# Minibinder design against a SnoaL-like protein

The target is a SnoaL-like domain-containing protein from Pseudomonadota.

Target sequence: MRGLCYEKLFDNIDRKRMEDFLSFLTEDIKLSIANNPAASGKEEVRTIVGAFWQTINGLKHHIHHVIESDDYVVFESLVTYTRLDQKEVSVPCATIIKLRHELISEWRIYVDASPVFSAA

Starting design: SLPERSIAAFEELNRKLMAIVRANKLSGRELSGIVFGLIFSILDTRRMLRRAGVSLKETREVMDEMMAAYREFVREMYRAQ

In silico complex, binder last:
């Protein structure tokens, strides 16, 4: 098992600490959300993650299970979002990361975010 | 300039999409599609500006302005639905 501190990782994400989050990633990071095209490199990740963070007033990862195999770690979670209209919505989420030298080189997020944007 | 035209084009897209949002009852899936469409429009704009040689500083300024417009779109989207 690699020495990734996933509690610190998700704490930085949940507090929207962009620079600290990016510090866990390799320079050639590939990040994707569901079927959308992958972002390549830290500046593209900053763009899409930052844009998504602008659509919510808060988020909290509740990690239920962590599965580690070779260079891969899978997180089974429930993510609670606080919407810009202050409503809270929780959705299940699977996150797959690949590690290289204790940094994340791939980050694939599998989530159906439609409940986050549904009408009241 | 390309930066100015990019912002203007994004604002026009936002206006047209908001007209659709106001005129229709949209599902969560449809609204999510619009939101992610806007996110990736911002990313595509960044790629275009950088490919065209626009400085990192000016590219960041365009991104900030587009992000602000996008956030206001999402806020208004919730009100309209």
């Amino acid at each position: 098992m690699r020495g990734l501190c996933y509690e610190k990782l998700f704490d930085n994400i949940d507090r929207k600490r962009m620079e600290d989050f990016l510090s866990f990633l390799t320079e050639d990071i590939k990040l994707s959300i569901a079927n959308n095209p992958a972002a390549s490199g830290k500046e593209e990740v900053r763009t899409i993650v930052g844009a998504f963070w602008q659509t919510i007033n808060g988020l909290k990862h509740h990690i239920h299970h962590v599965i580690e195999s070779d260079d891969y770690v899978v997180f089974e979670s429930l993510v609670t979002y606080t919407r810009l209209d202050q409503k809270e919505v929780s959705v299940p989420c699977a996150t797959i990361i690949k590690l290289r030298h204790e940094l994340i080189s791939e980050w694939r997020i599998y989530v159906d975010a439609s409940p986050v944007f549904s009408a009241a | 300039s390309l930066p100015e035209r990019s912002i203007a084009a994004f604002e026009e897209l936002n206006r047209k999409l908001m007209a659709i949002v106001r005129a229709n009852k949209l599902s969560g899936r449809e609204l999510s599609g619009i939101v992610f469409g806007l996110i990736f429009s911002i990313l595509d704009t960044r790629r275009m500006l950088r490919r065209a040689g626009v400085s990192l500083k000016e590219t960041r300024e365009v991104m900030d302005e587009m992000m602000a417009a996008y956030r206001e779109f999402v806020r208004e989207m919730y009100r309209a639905q």

All structures and binding effects described here are predictions, not measurements.

Trial 1. Proline in place of the binder's Ile39, with tryptophan in place of Tyr70, is computed to be unfavorable. Residue 39, in helix 2, loses contact with target Ile48. In helix 3, tryptophan keeps target Thr55 but gives up tyrosine's packing on Ala51 and Gln54 and its hydrogen bond to the Ala51 backbone. Proline may also strain the helix. The starting design remains the working design.

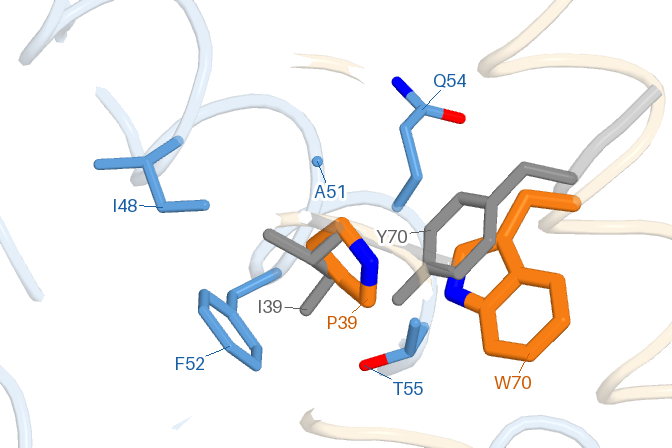
Tryptophan in place of Tyr70 and proline in place of Ile39, with old side chains gray, new ones orange, and target Ile48, Ala51, Phe52, Gln54 and Thr55 blue. In every panel, a dashed line is a polar contact in that particular model; the text goes by what most predictions agree on, which may be fewer bonds.

Trial 2. Tyrosine in place of Phe40 and glutamine in place of Met67 are favored by the calculation. Tyrosine meets the same target residues as before: Asn36, Pro37 and Ile48. Glutamine still lies against target Gly50 and Ala51, and its amide adds a hydrogen bond to the Thr47 backbone, which methionine could not offer. Binder Tyr70 trades its bond to target Ala51 for one to Thr55, and binder Arg71 gains one to Asn57. These polar links plausibly explain the gain. Both mutations enter the working design.

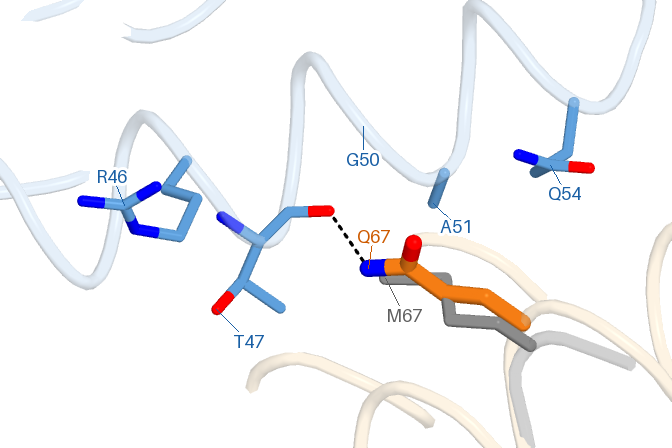
Glutamine in place of Met67, beside target Thr47, Gly50 and Ala51.

Trial 3. With glutamine in place of Ser32 and leucine in place of Tyr78, the prediction barely moves. The longer residue 32 hydrogen bonds to the backbone of target Ala113 and Ser114. Leucine retains target Arg83, Leu84 and Phe117 but loses Asp85 and the bond to the Val116 backbone. Gain and loss may cancel, and neither mutation is kept.

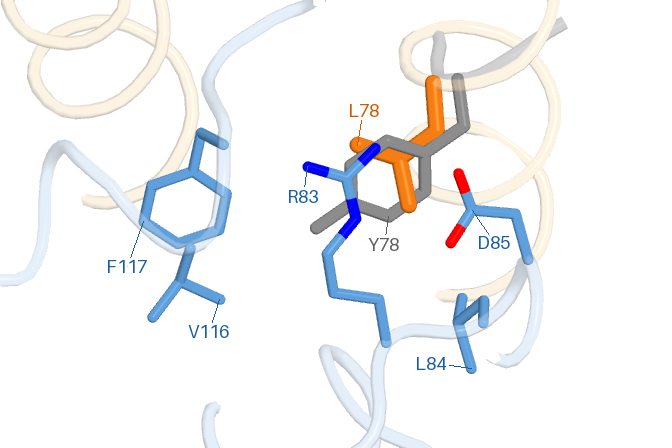
Leucine in place of Tyr78, among target Arg83, Leu84, Asp85, Val116 and Phe117.

Trial 4. The calculation disfavors leucine in place of Gln67 with arginine in place of Met77. Leucine cannot hydrogen bond to target Thr47 and packs only against Ala51. Methionine rested on target Phe117, which the charged arginine hardly reaches. Either loss could matter, and both mutations are dropped.

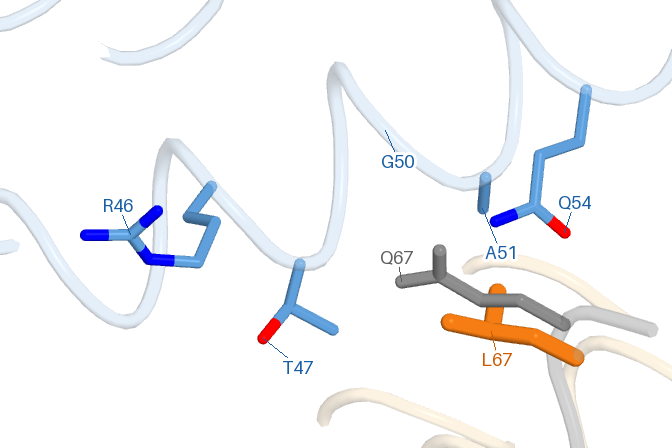
Leucine in place of Gln67, near target Thr47, Gly50 and Ala51.

Trial 5. Arginine in place of Ser32, together with phenylalanine in place of Arg71, is computed to be unfavorable. The new arginine forms a salt bridge with target Asp112. Phenylalanine preserves packing on target Gln54 and Leu84 but has no donors for the hydrogen bonds to the Gln54 backbone and Asn57. Their loss probably outweighs the salt bridge, and the working design stands.

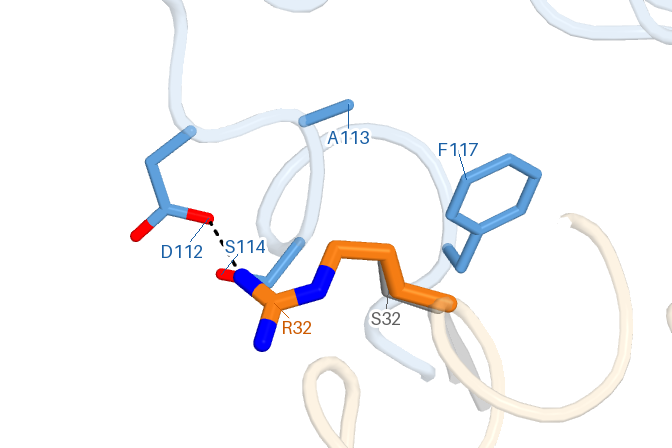
Arginine in place of Ser32, with target Asp112, Ser114 and Phe117.

Trial 6. Aspartate in place of Ser32 and tryptophan in place of Tyr78 are computed to be about neutral and are not adopted. Aspartate brings a like charge near target Asp112. Tryptophan covers the same patch as tyrosine, without the bond to target Val116. That bond again looks dispensable, and the potential repulsion has no evident cost.

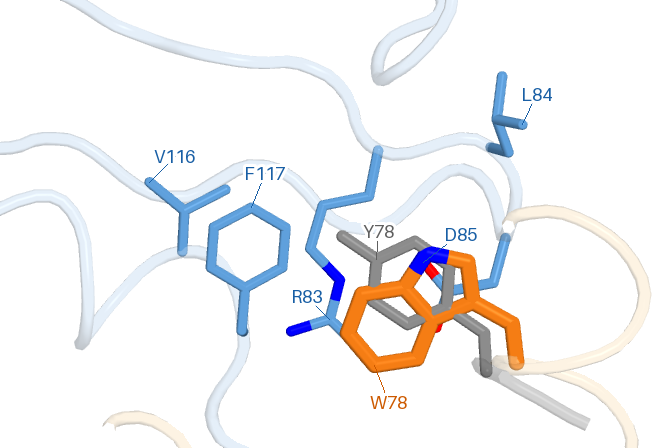
Tryptophan in place of Tyr78, among target Arg83, Leu84, Asp85, Val116 and Phe117.

Trial 7. Tyrosine in place of Arg47 plus alanine in place of Arg71 is strongly disfavored by the calculation. In helix 2, a salt bridge to target Glu44 becomes a simple hydrogen bond, and the bond to the Ala38 backbone disappears. Alanine, short and nonpolar, keeps only packing on target Gln54. Polar anchors are thus lost from both helices, so their shares of the damage are unclear. Both arginines stay.

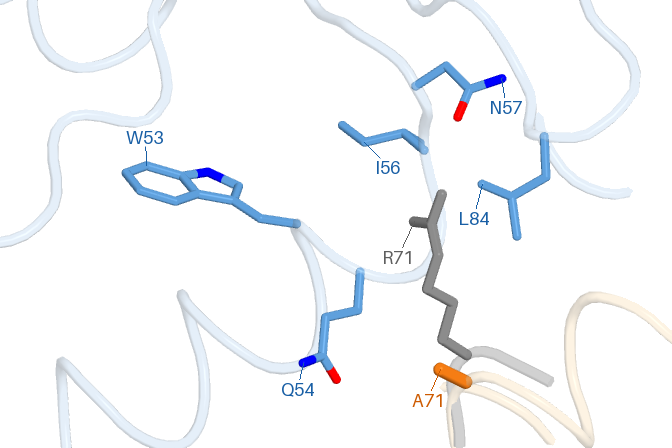
Alanine in place of Arg71, near target Gln54, Asn57 and Leu84.

Trial 8. Asparagine in place of Gly28 and phenylalanine in place of Tyr78 are computed to be unfavorable and are discarded. Asparagine settles against target Ser114 and Ser118, which glycine only grazed. Phenylalanine keeps the ring contacts but lacks the hydroxyl that bonded to target Val116. Since trials 3 and 6 tolerated losing that bond, suspicion falls on residue 28, though its contacts show no obvious fault.

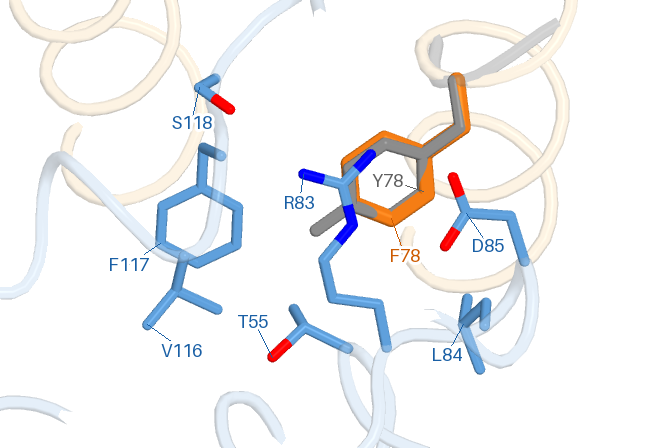
Phenylalanine in place of Tyr78, with target Arg83, Leu84, Asp85, Val116 and Phe117.

Trial 9. The calculation disfavors tyrosine in place of Phe36 combined with methionine in place of Ile42. Phenylalanine sat among target Ile33, Phe52 and Ala113, whereas tyrosine touches only Ile33, perhaps because its hydroxyl suits this nonpolar spot poorly. Methionine picks up target Ala51, but binder Tyr70 and Arg71 lose their bonds to Thr55 and Asn57. Neither mutation is kept.

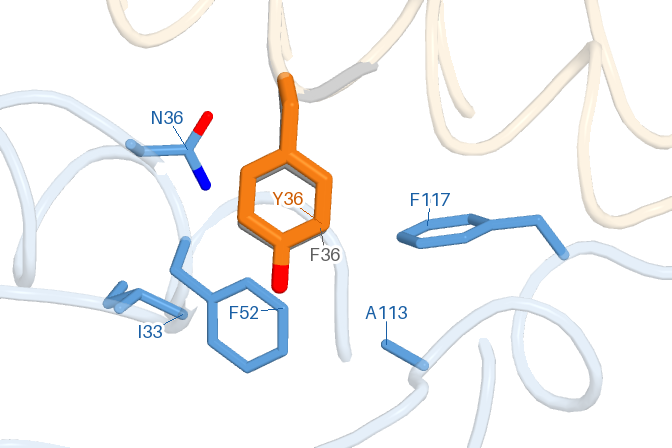
Tyrosine in place of Phe36, near target Ile33, Phe52 and Ala113.

Trial 10. Valine in place of Arg47 and threonine in place of Arg71 are computed to be highly unfavorable. These short, branched side chains scarcely reach target Glu44, Gln54 or Leu84, and the arginines' salt bridge and hydrogen bonds all vanish. As in trial 7, length and polar bonding seem important at one or both sites. The working design is unchanged.

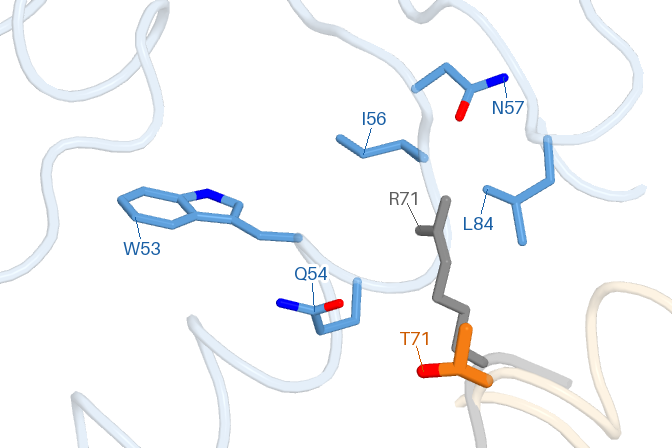
Threonine in place of Arg71, near target Gln54, Asn57 and Leu84.

Trial 11. Methionine in place of the binder's Arg46 and glutamine in place of Arg60 make little difference to the calculation. Methionine adds packing on target Glu44 to that on Glu43. Glutamine forfeits a salt bridge to target Glu43 but also removes a positive charge from beside the target's own Arg46, which may compensate. The pair is not carried forward.

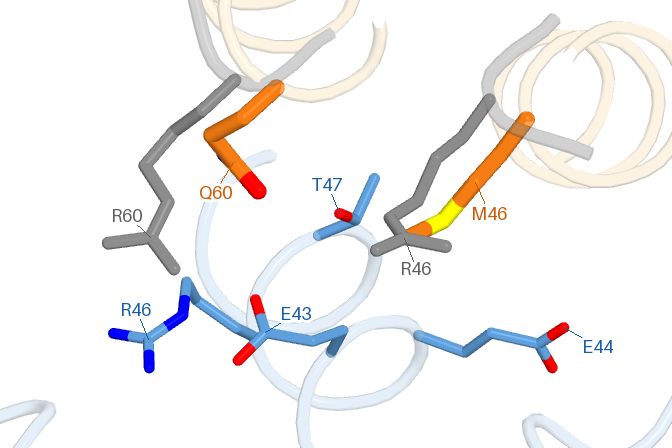
Methionine in place of binder Arg46 and glutamine in place of Arg60, with target Glu43, Glu44 and Arg46.

Trial 12. Tryptophan in place of Arg29, with methionine in place of Leu43, is heavily disfavored by the calculation and is set aside. Residue 29 only brushes target Ser114 in either model, and methionine adds target Ala39 to leucine's contacts with Glu44 and Ile48. Binder Tyr70 and Arg71 lose their bonds to Thr55 and Asn57, but the contacts do not readily explain so large a drop.

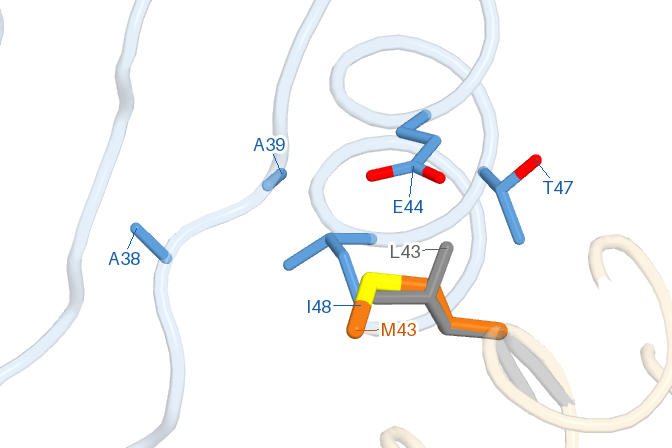
Methionine in place of Leu43, among target Ala39, Glu44 and Ile48.

Trial 13. Alanine in place of Leu31 and glycine in place of Ile39 are computed to be favorable. Alanine still touches target Phe117, while glycine gives up nearly all of isoleucine's packing on Ile48, Ala51 and Phe52. Binder Leu43 shifts from target Ile48 to Ala39 and Thr47, and binder Met63 also reaches Thr47. Less bulk may let the helices seat better, though neither mutation is tested alone. Both join the working design.

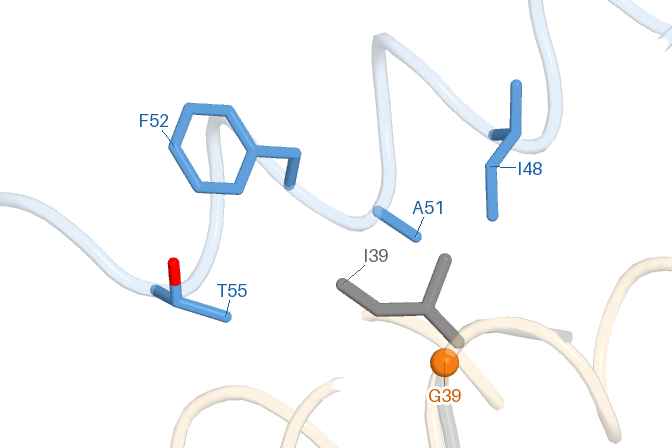
Glycine in place of Ile39, facing target Ile48, Ala51 and Phe52.

Trial 14. The calculation strongly disfavors leucine in place of Arg71 with tyrosine in place of Val74. Leucine loses both of arginine's hydrogen bonds and its contact with target Leu84. Tyrosine keeps valine's partners and bonds to the target Thr55 backbone, but binder Met63 and Met77 come away from the target, suggesting that the large ring disturbs helix 3. Both mutations are dropped.

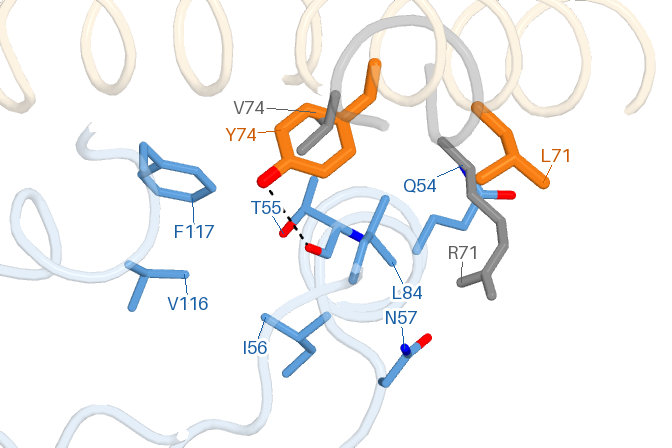
Tyrosine in place of Val74 and leucine in place of Arg71, with target Gln54, Thr55, Asn57, Leu84 and Phe117.

Trial 15. Serine in place of Asp64 and isoleucine in place of Arg75 leave the prediction essentially level and are not kept. Residue 64 has no lasting target contact in either form. Isoleucine gains nonpolar packing on target Leu84, while binder Gln81 leaves Ala119. These look like minor exchanges at the rim.

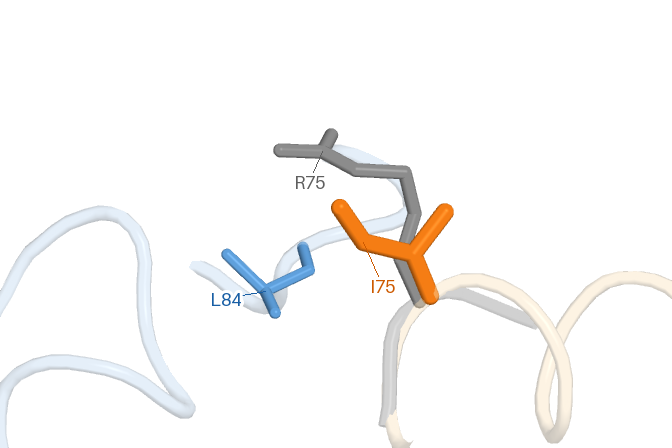
Isoleucine in place of Arg75, beside target Leu84.

Trial 16. Isoleucine in place of Phe36 and proline in place of the binder's Arg46 are computed to be very unfavorable. Isoleucine abandons target Ile33, Phe52 and Ala113 for Phe117. Proline loses the packing on target Glu43 and Thr47 and, lacking a backbone amide hydrogen, probably distorts helix 2. The working design stays as it is.

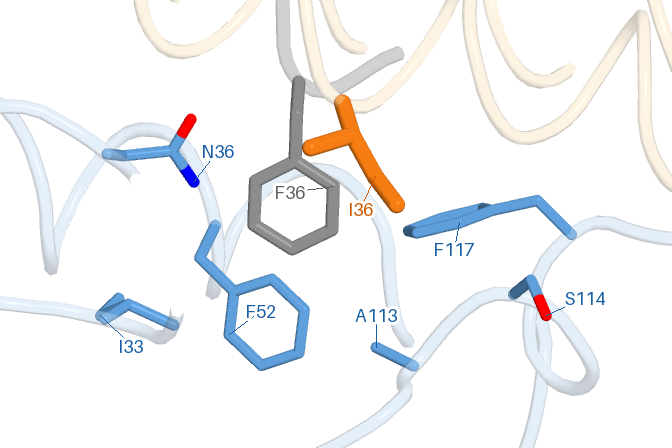
Isoleucine in place of Phe36, with target Ile33, Phe52, Ala113 and Phe117.

Trial 17. Glycine in place of Arg29 and phenylalanine in place of Tyr40 are neither favored nor disfavored. The salt bridge that Arg29 makes with target Asp112 in the current model disappears, and ring 40 exchanges target Pro37 for Phe52. Neither the bridge nor the hydroxyl seems essential, which hints that Gln67 drove the gain in trial 2. Neither mutation is adopted.

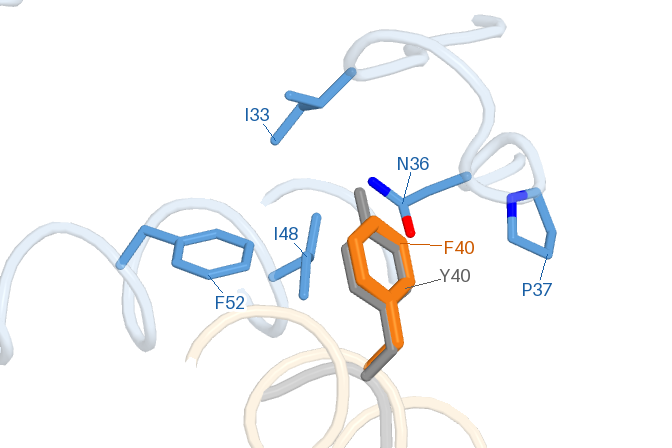
Phenylalanine in place of Tyr40, among target Asn36, Pro37, Ile48 and Phe52.

Trial 18. Glycine in place of Gln67, paired with leucine in place of Arg71, is disfavored by the calculation. Glycine loses the bond to target Thr47 and the packing on Gly50 and Ala51. Leucine touches target Leu84 but cannot bond to Gln54 or Asn57. Removing these polar links from helix 3 is the likely cause, and the pair is discarded.

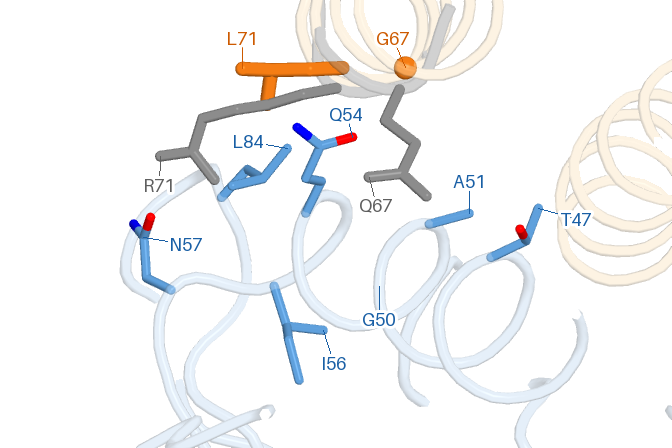
Leucine in place of Arg71 and glycine in place of Gln67, with target Thr47, Ala51, Gln54, Asn57 and Leu84.

Trial 19. Methionine in place of Phe36 and alanine in place of the binder's Arg46 are computed to be roughly neutral. Methionine retains only target Ile33, and alanine withdraws from Glu43 and Thr47. Those lost contacts alone therefore seem insufficient to explain trials 9 and 16, where hydroxyl polarity, side-chain shape or the accompanying mutations may matter more. The working design is unchanged.

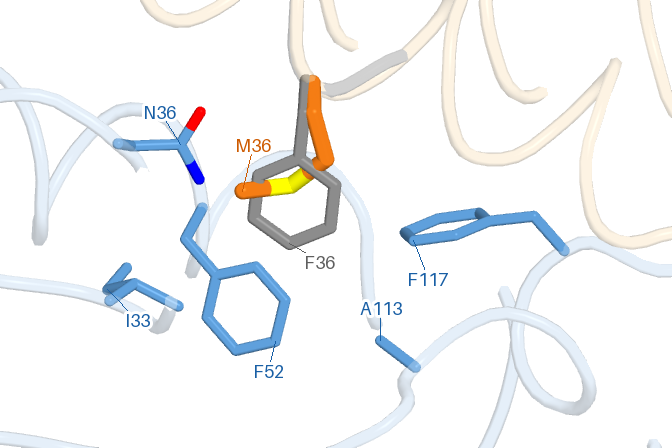
Methionine in place of Phe36, near target Ile33, Phe52 and Ala113.

The best design is the one from trial 13, carrying Ala31, Gly39, Tyr40 and Gln67. It is computed to be far more favorable than the start, with a confidently predicted interface.

Final design: SLPERSIAAFEELNRKLMAIVRANKLSGREASGIVFGLGYSILDTRRMLRRAGVSLKETREVMDEMQAAYREFVREMYRAQ

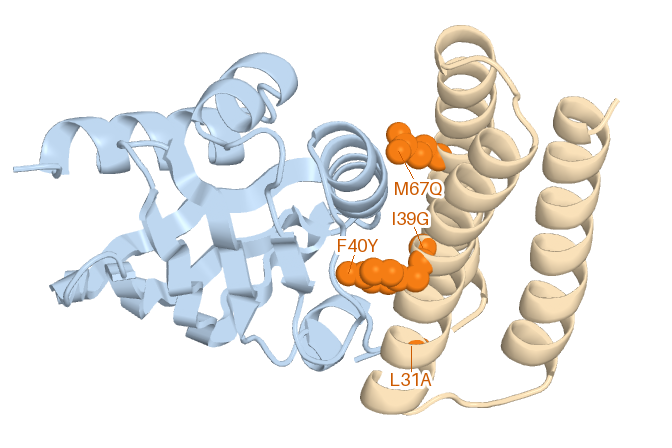
The final complex, with the target pale blue, the binder pale orange and side chains that differ from the start as orange spheres.

The predictions favor nonpolar packing along binder helices 2 and 3, held by long polar side chains. Arg71 has the most consistent support: it bonds to target Gln54 and Asn57, and every pair that replaces it fares worse. Glutamine at 67 suits the target Thr47 backbone, and arginine at 47 suits Glu44 and Ala38, although Arg47 is only ever replaced alongside Arg71.

For packing, the calculation favors small residues at binder positions 31 and 39 together, and accepts phenylalanine or methionine at 36 against target Ile33, either tyrosine or phenylalanine at 40, and several large side chains at 78 near target Leu84 and Phe117. Leu43, Tyr70, Val74 and Met77 are best retained on this limited evidence. Binder positions 32, 46, 60, 64 and 75 appear more permissive. As every trial pairs two mutations, individual assignments remain inferences, but the predictions argue against proline in helix 2, added bulk at 74, and trading the polar anchors for short or nonpolar side chains.